Side-chain changes in an antibody Fv directed at an archaeal DNA-binding protein

The binder covers a mostly helical surface of an archaeal DNA-binding protein, where acidic and basic side chains lie beside a hydrophobic strip. All structures and binding outcomes described here are computational predictions, and none comes from an assay.

Target sequence: MLMRQILIPEARQRIENIRMVKPDFAERVEITLIQMFQSGQLKGATPLTDEQLKQILQRMQGKKPDFRIRRAGFDE

Starting Fv: VH: QVQLQESGPGLVKPSETLSLTCTVSGGSINNLLYRWGWIRQPPGKGLEWIGSIRVGVSTYYNPSLKSRVTISVDTSKNQFSLKMNSMTAADTAVYYCARLHLSVDRSSGFMLNLAFDYWGQGTLVTVSS VL: QSALTQPPSVSGAPGQRVAISCTGSSANIGGISAVHWYQQLPRTAPKLLIYGNNKRPSGVPDRFSGSQSGTSASLVITGLQPEDEADYFCQSRDDSLSADVFGTGTKVTVL

Predicted starting complex, target first:
Amino acid sequence: MLMRQILIPEARQRIENIRMVKPDFAERVEITLIQMFQSGQLKGATPLTDEQLKQILQRMQGKKPDFRIRRAGFDE
Amino acid sequence: QVQLQESGPGLVKPSETLSLTCTVSGGSINNLLYRWGWIRQPPGKGLEWIGSIRVGVSTYYNPSLKSRVTISVDTSKNQFSLKMNSMTAADTAVYYCARLHLSVDRSSGFMLNLAFDYWGQGTLVTVSS
Amino acid sequence: QSALTQPPSVSGAPGQRVAISCTGSSANIGGISAVHWYQQLPRTAPKLLIYGNNKRPSGVPDRFSGSQSGTSASLVITGLQPEDEADYFCQSRDDSLSADVFGTGTKVTVL
């Protein structure tokens, strides 16, 4: 329900695939996304694409340089 | 403000099933940022986590109790419940319900905090013939 | 599943400093999980005192502080007050079991 507002179908499926093998990591991802959404940090960017989700996942795993998701939908 | 209240019998006979209900007021239990848990404390002893539920997602159980514990939810009554089968004298304890608040600390590498921020007052359950 | 290890008791005079250790393993404290602390006054429910290793909820005095290093965590009470006499429990999560684990508990006595 809430996740449909945050993620497109392909990205939601990626979360479910992660849950099957790493349930605790999937929960961490979901909580991160919900907190970002409720604080307005994703305004103009939702629903996130699968590529945008992958970028967040890489940052959470420490595999990508610091970048910020802009309130204005990544056009900066 | 969120409040939790346990209800159920204070006395259970050996081999019977304990059934407790936690009523939540001041907020919805159907919220993805929370888990709802049961913790028990035998008299004069420490705290033991029994299990938790994340509504619509999953239920989590203490491995040592998993075979005889069921946690369920009734969202229409804003309640969650504990059933524990095959009670023995060793299960005599104060039983607490509590809210587990899930948060992510992005400044510490996206660490997930799972802390019990609101507790019920507890209810003593005695197992005696 | 193993509990987190705490000393059974500590004591101090009013105004003094006491420290309570919480020792686990790489599966819980040394892993990706933060440590939380609870105060349980006599005949009451536990109350969240410290979360996320070192954060205080609103209303908790700054004489309470927490830290984590390696597979251990510590709760420090400075300026010990008579009302601080209580049981204190740490808690963490074993991510491999998706299980919450409490410490064995420490009774703080104010002399």

Numbering is sequential along each chain. Binder residues are marked VH or VL, and unmarked residues belong to the target. Each trial modifies the running best, initially the starting Fv.

Trial 1. VH Phe110Leu replaces a CDR-H3 ring that rests against target Thr32 and Met60. Should the binder carry this change, its affinity is predicted to fall. The variant cannot be placed reliably on the target, so its contacts are unknown, but leucine may be too small to cover this patch.

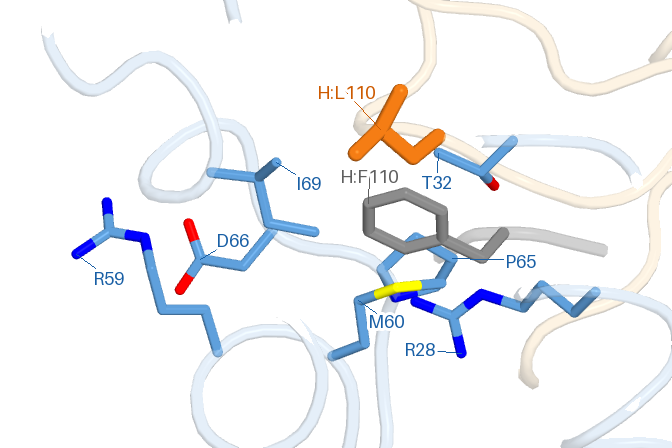
VH Phe110Leu near target Thr32 and Met60, with the old side chain gray, the new one orange and target residues blue. These views use one predicted model apiece and draw its polar contacts as dashes; the text goes by what most predictions agree on, which may be fewer bonds.

Trial 2. VL Ser96Thr and VL Ser98Asp alter two CDR-L3 serines, the first without a stable contact and the second hydrogen-bonded to Asp24. Set against the running best, the variant shows inferior predicted binding. No dependable binding geometry emerges. Repulsion between the new aspartate and Asp24 is plausible, although neither change is tested alone.

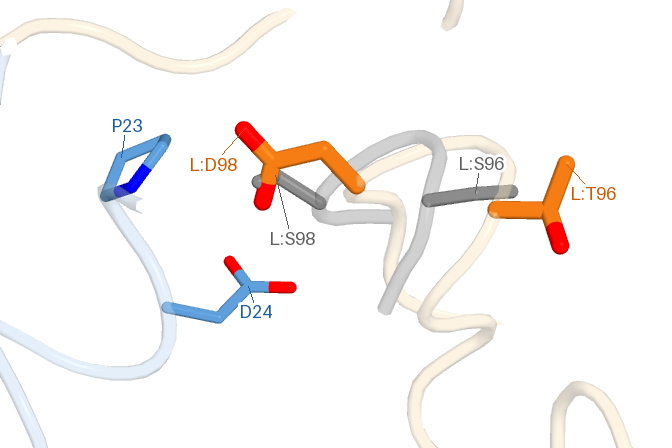
VL Ser96Thr and VL Ser98Asp with target Pro23 and Asp24.

Trial 3. VH Leu33His replaces a CDR-H1 leucine lying against Ile31 and Ile34. VH Arg54Pro replaces a CDR-H2 arginine that sits near Arg19 and forms salt bridges with Glu27 and Glu30. The pair is evaluated for its effect on binding, and the computed call is unfavorable. The variant's placement is uncertain. Polarity on the hydrophobic strip, lost charge pairing or proline's backbone constraint could each contribute.

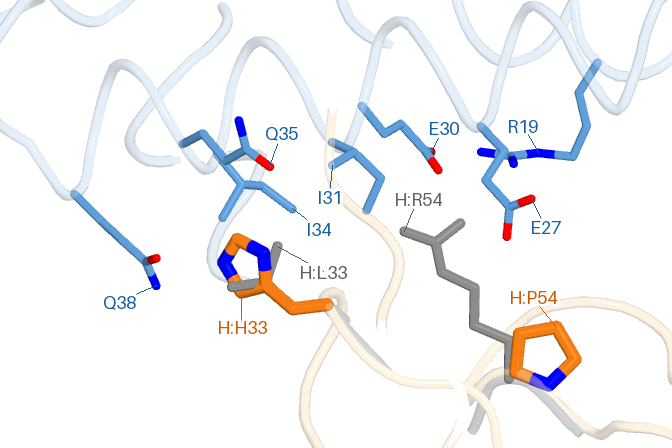
VH Leu33His and VH Arg54Pro, overlaid on the earlier pose, with target Glu27, Glu30, Ile31 and Ile34.

Trial 4. VH Arg54Tyr and VL Ser98Asp change the arginine paired with Glu27 and Glu30 and the serine bonded to Asp24. Their predicted effect is to reduce binding relative to the running best. New contacts cannot be assigned with confidence. Both changes make the binder more negative opposite acidic residues, which probably suits this surface poorly.

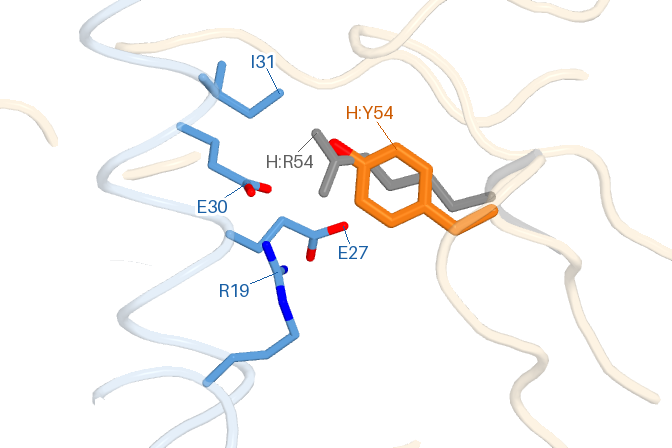
VH Arg54Tyr, overlaid on the earlier pose, with target Arg19, Glu27 and Glu30.

Trial 5. VH Arg35Lys alters a CDR-H1 salt-bridge partner of Glu27, and VH Ser58Ile a CDR-H2 residue with no lasting contact. For this variant, the predicted strength of binding grows greatly, and both changes are kept. The lysine retains the salt bridge and also lies against Glu27, while the isoleucine meets Arg19. Glu27 gains a hydrogen bond from VH Tyr60 and loses its salt bridge to VH Arg54. A closer fit around Glu27, the added nonpolar contact or both may be responsible.

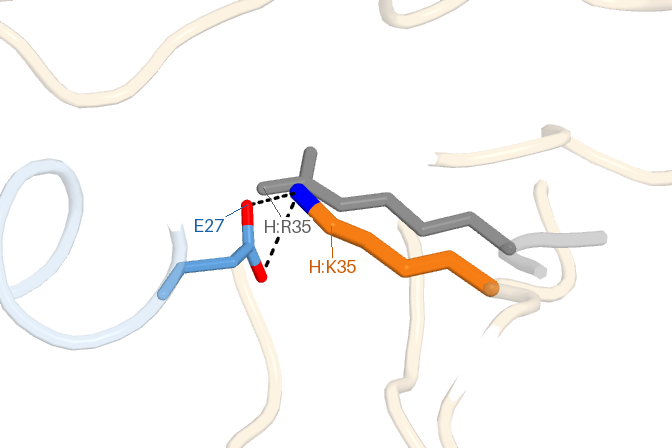
VH Arg35Lys with target Glu27.

Trial 6. VH Leu32Gly removes a CDR-H1 side chain that rests on Ile34. The change is predicted to leave the binder far less able to bind the target. Glycine only grazes Ile31 and Ile34. The cost likely reflects lost hydrophobic contact, perhaps compounded by a more flexible loop.

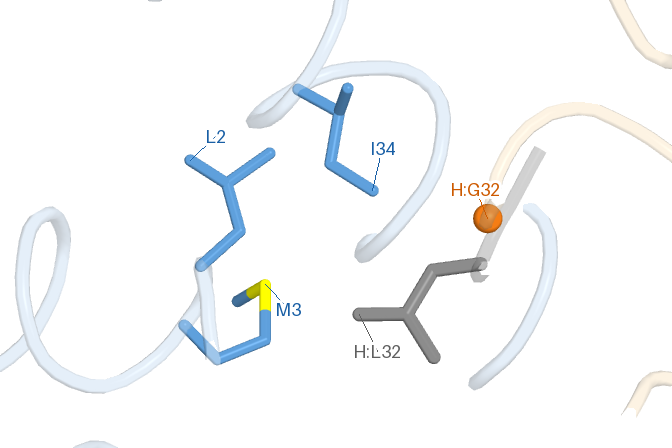
VH Leu32Gly with target Leu2, Met3 and Ile34.

Trial 7. VH Leu33Val shortens the leucine against Ile31 and Ile34, while VH Ser103Asp replaces a CDR-H3 serine that skims Ile31 and Gln35. Should the binder carry both, its affinity is expected to fall. Valine still meets both isoleucines, and aspartate hydrogen-bonds to Gln35. However, the backbone hydrogen bond from VH Val104 to Gln35 disappears, as does the contact of VH Arg106 with Met36. The new bond may simply displace a more useful one.

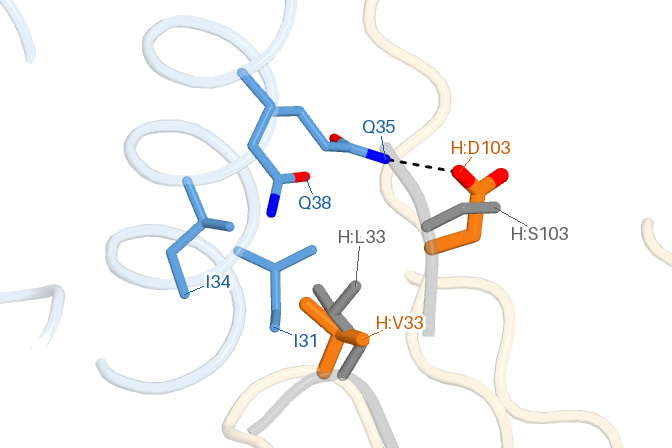
VH Leu33Val and VH Ser103Asp with target Ile31, Ile34 and Gln35.

Trial 8. VH Arg106Phe replaces a CDR-H3 arginine that contacts Met36 and hydrogen-bonds to Gln41. VL Asp94Tyr replaces a CDR-L3 residue in marginal contact with Asp24. Against the running best, computed binding is far inferior, and the variant has no well-defined placement. Phenylalanine cannot supply the bond to Gln41, but the bulky tyrosine might also disturb its own loop.

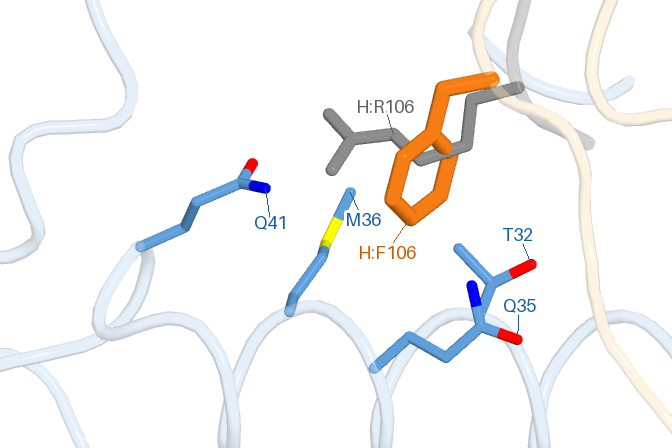
VH Arg106Phe with target Met36 and Gln41.

Trial 9. VH Leu114Arg changes a CDR-H3 leucine that scarcely reaches Glu27. The computed call on binding is strongly favorable, and the change is kept. Arginine forms salt bridges with Asp24 and Glu27, lies against Asp24 and hydrogen-bonds to its backbone. Elsewhere in the loop, VH Val104 shifts from Arg28 to Thr32, VH Leu112 gains Glu27 and Ile31, and contacts with Met36 and Met60 lapse. The gain probably comes from a long, positive side chain engaging carboxylates that leucine cannot.

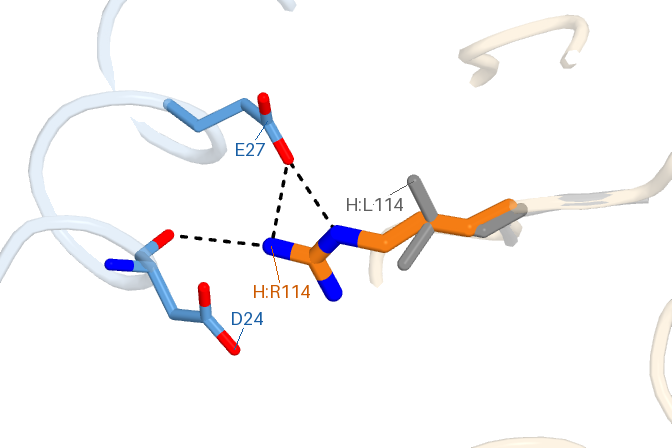
VH Leu114Arg with target Asp24 and Glu27.

Trial 10. VH Met111Gln alters a CDR-H3 residue that brushes Arg28, and VL Ile32Asp a CDR-L1 residue without a steady partner. Their predicted effect is to improve binding, and both are carried forward. Glutamine makes no stable contact, whereas aspartate settles against Arg28 in a salt bridge. VH Phe110 regains Met60, although packing around Asp24 loosens. The new charge pair is the likeliest explanation, but its contribution is not isolated.

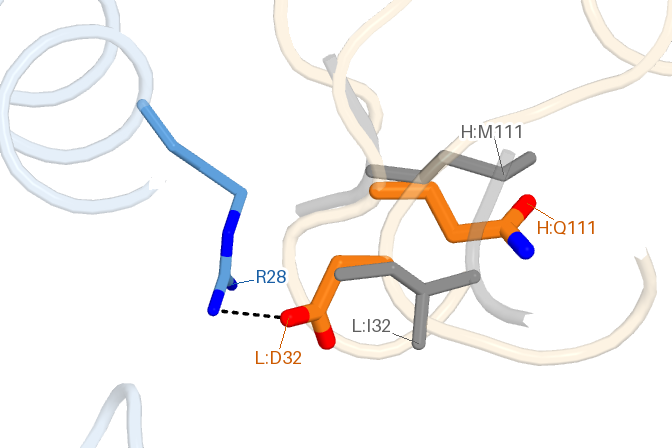
VL Ile32Asp and VH Met111Gln with target Arg28.

Trial 11. In CDR-L3, VL Arg93Lys replaces an arginine that lies against Asp24 in a salt bridge, and VL Asp95Tyr removes a negative charge near the same residue. For this variant, the modelled strength of binding shrinks. Lysine keeps the salt bridge, and tyrosine rests on Asp24. The cost may be indirect, since Glu27 loses its packing with VH Lys35 and its bond to VH Tyr60, and Arg28 loses its bond to the VH Phe110 backbone.

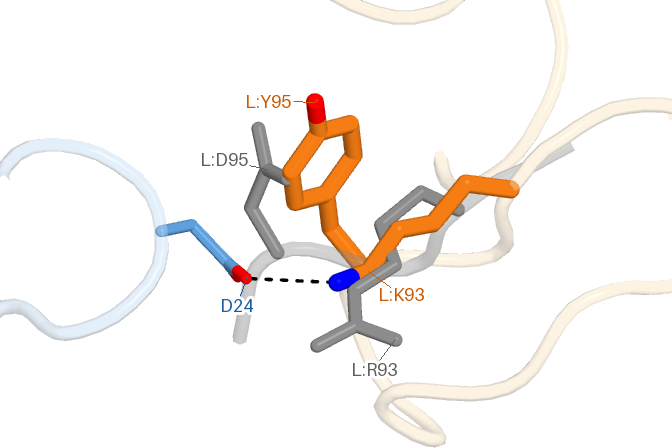
VL Arg93Lys and VL Asp95Tyr with target Asp24.

Trial 12. VH Leu102Phe enlarges a CDR-H3 residue seated on Glu27 and Ile31, and VH Arg106Tyr replaces the hydrogen-bond partner of Gln41. The pair is expected to leave the binder less able to bind. Phenylalanine keeps the leucine's partners, but tyrosine only brushes Gln35, Met36 and Gln41. The VH Gly109 backbone gains a bond to Arg28, while VH Val104 loses its hold on Thr32 and Gln35. As in trial 8, losing the arginine may matter, though a second change again prevents a firm attribution.

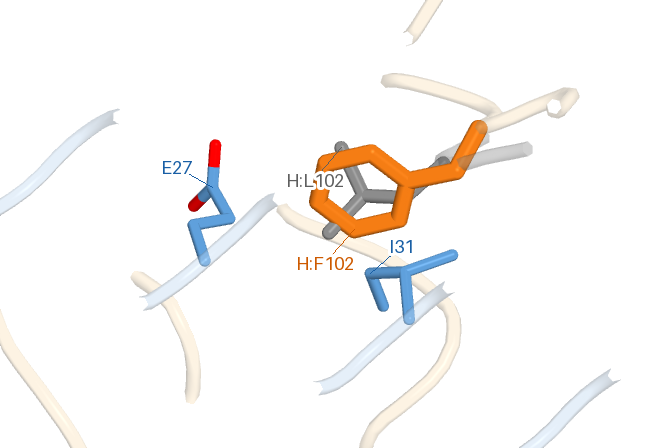
VH Leu102Phe with target Glu27 and Ile31.

Trial 13. In CDR-H3, VH Leu100Val shortens a residue with no consistent target contact, and VH Leu112Ala trims one that spans Glu27, Arg28 and Ile31. Should the binder carry both, its affinity is predicted to rise, and the variant becomes the running best. Alanine touches only Arg28, but VH Val104 moves from Thr32 back to Arg28, and VH Phe110 reaches Lys64 and Phe67. Smaller side chains may let CDR-H3 settle closer to this target loop.

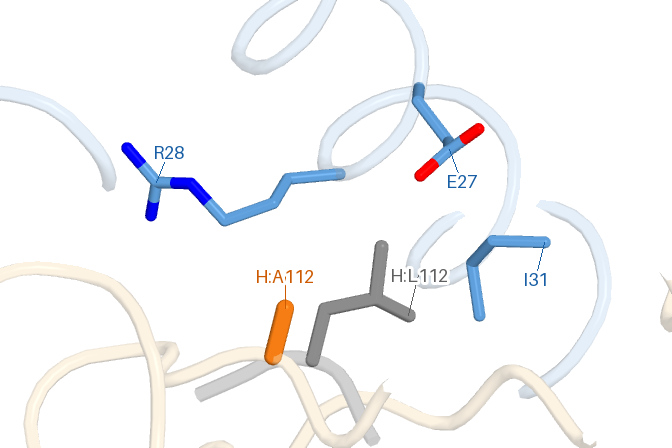
VH Leu112Ala with target Glu27, Arg28 and Ile31.

Trial 14. VH Tyr60Leu replaces the CDR-H2 tyrosine hydrogen-bonded to Glu27. Predicted binding is practically indistinguishable from that of the running best, which is retained. Leucine makes only glancing contact with Pro23 and Asp24, and the VL contacts around Asp24 rearrange. The tyrosine's bond appears dispensable, perhaps because VH Lys35 and VH Arg114 already engage Glu27.

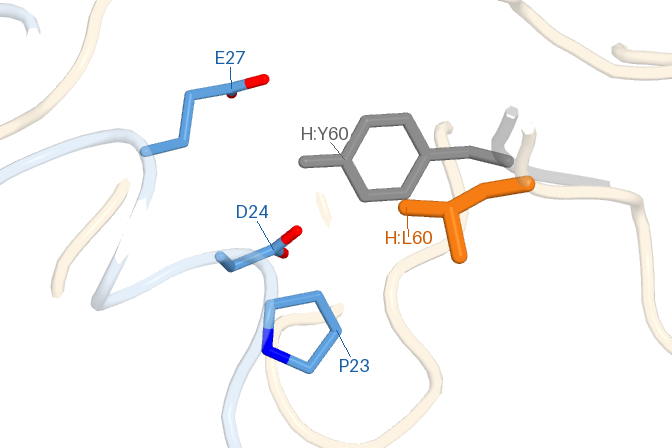
VH Tyr60Leu with target Pro23, Asp24 and Glu27.

Trial 15. VL Arg93Asn removes the charge from a salt-bridge partner of Asp24. The computed call on binding is neutral, and the change is not kept. Asparagine hydrogen-bonds to Asp24, which loses its packing with VL Asp95 and its bond to VL Ser98. A neutral polar partner seems sufficient here.

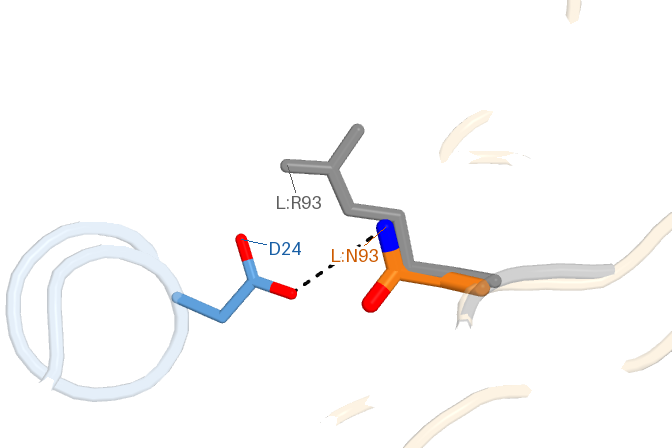
VL Arg93Asn with target Asp24.

The overall best design is that of trial 13, which has a confidently modelled interface and is predicted to bind far better than the starting Fv. It carries Arg35Lys, Ser58Ile, Leu100Val, Met111Gln, Leu112Ala and Leu114Arg in VH, and Ile32Asp in VL.

Final Fv: VH: QVQLQESGPGLVKPSETLSLTCTVSGGSINNLLYKWGWIRQPPGKGLEWIGSIRVGVITYYNPSLKSRVTISVDTSKNQFSLKMNSMTAADTAVYYCARVHLSVDRSSGFQANRAFDYWGQGTLVTVSS VL: QSALTQPPSVSGAPGQRVAISCTGSSANIGGDSAVHWYQQLPRTAPKLLIYGNNKRPSGVPDRFSGSQSGTSASLVITGLQPEDEADYFCQSRDDSLSADVFGTGTKVTVL

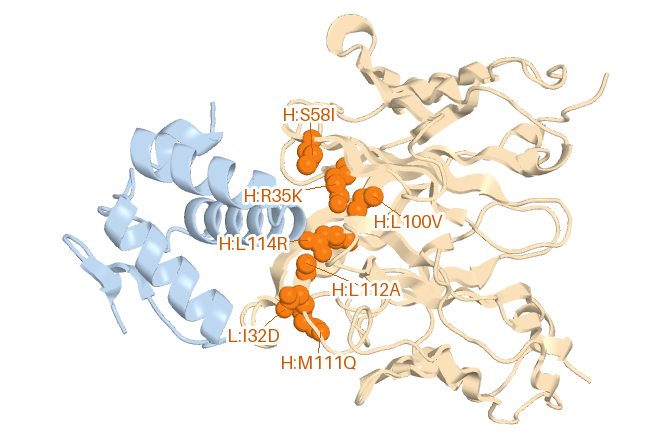
The final complex, with the target pale blue, the binder pale orange and side chains that differ from the start as orange spheres.

The predictions favor a binder that matches this surface's charges locally. The acidic patch of Asp24, Glu27 and Glu30 is met by positive side chains at VH 35, 54 and 114, with the clearest evidence for VH Arg114, while Arg28 pairs with aspartate at VL 32. They also favor substantial nonpolar side chains on the hydrophobic regions, notably VH Leu32 on Ile34 and VH Phe110 across Thr32, Met60 and the loop from Lys63 to Phe67. VH Leu33, VH Leu102 and VH Val104 extend that cover over Ile31 and Ile34. Paired changes give more tentative support to isoleucine at VH 58, arginine at VH 106 and smaller residues at VH 100 and 112, whereas VH 60 tolerates leucine and VL 93 asparagine. The predictions argue against shrinking VH 32 or VH 110 and, less certainly, against an aromatic ring at VH 106, loss of the charge at VH 54 or an acid at VL 98 beside Asp24.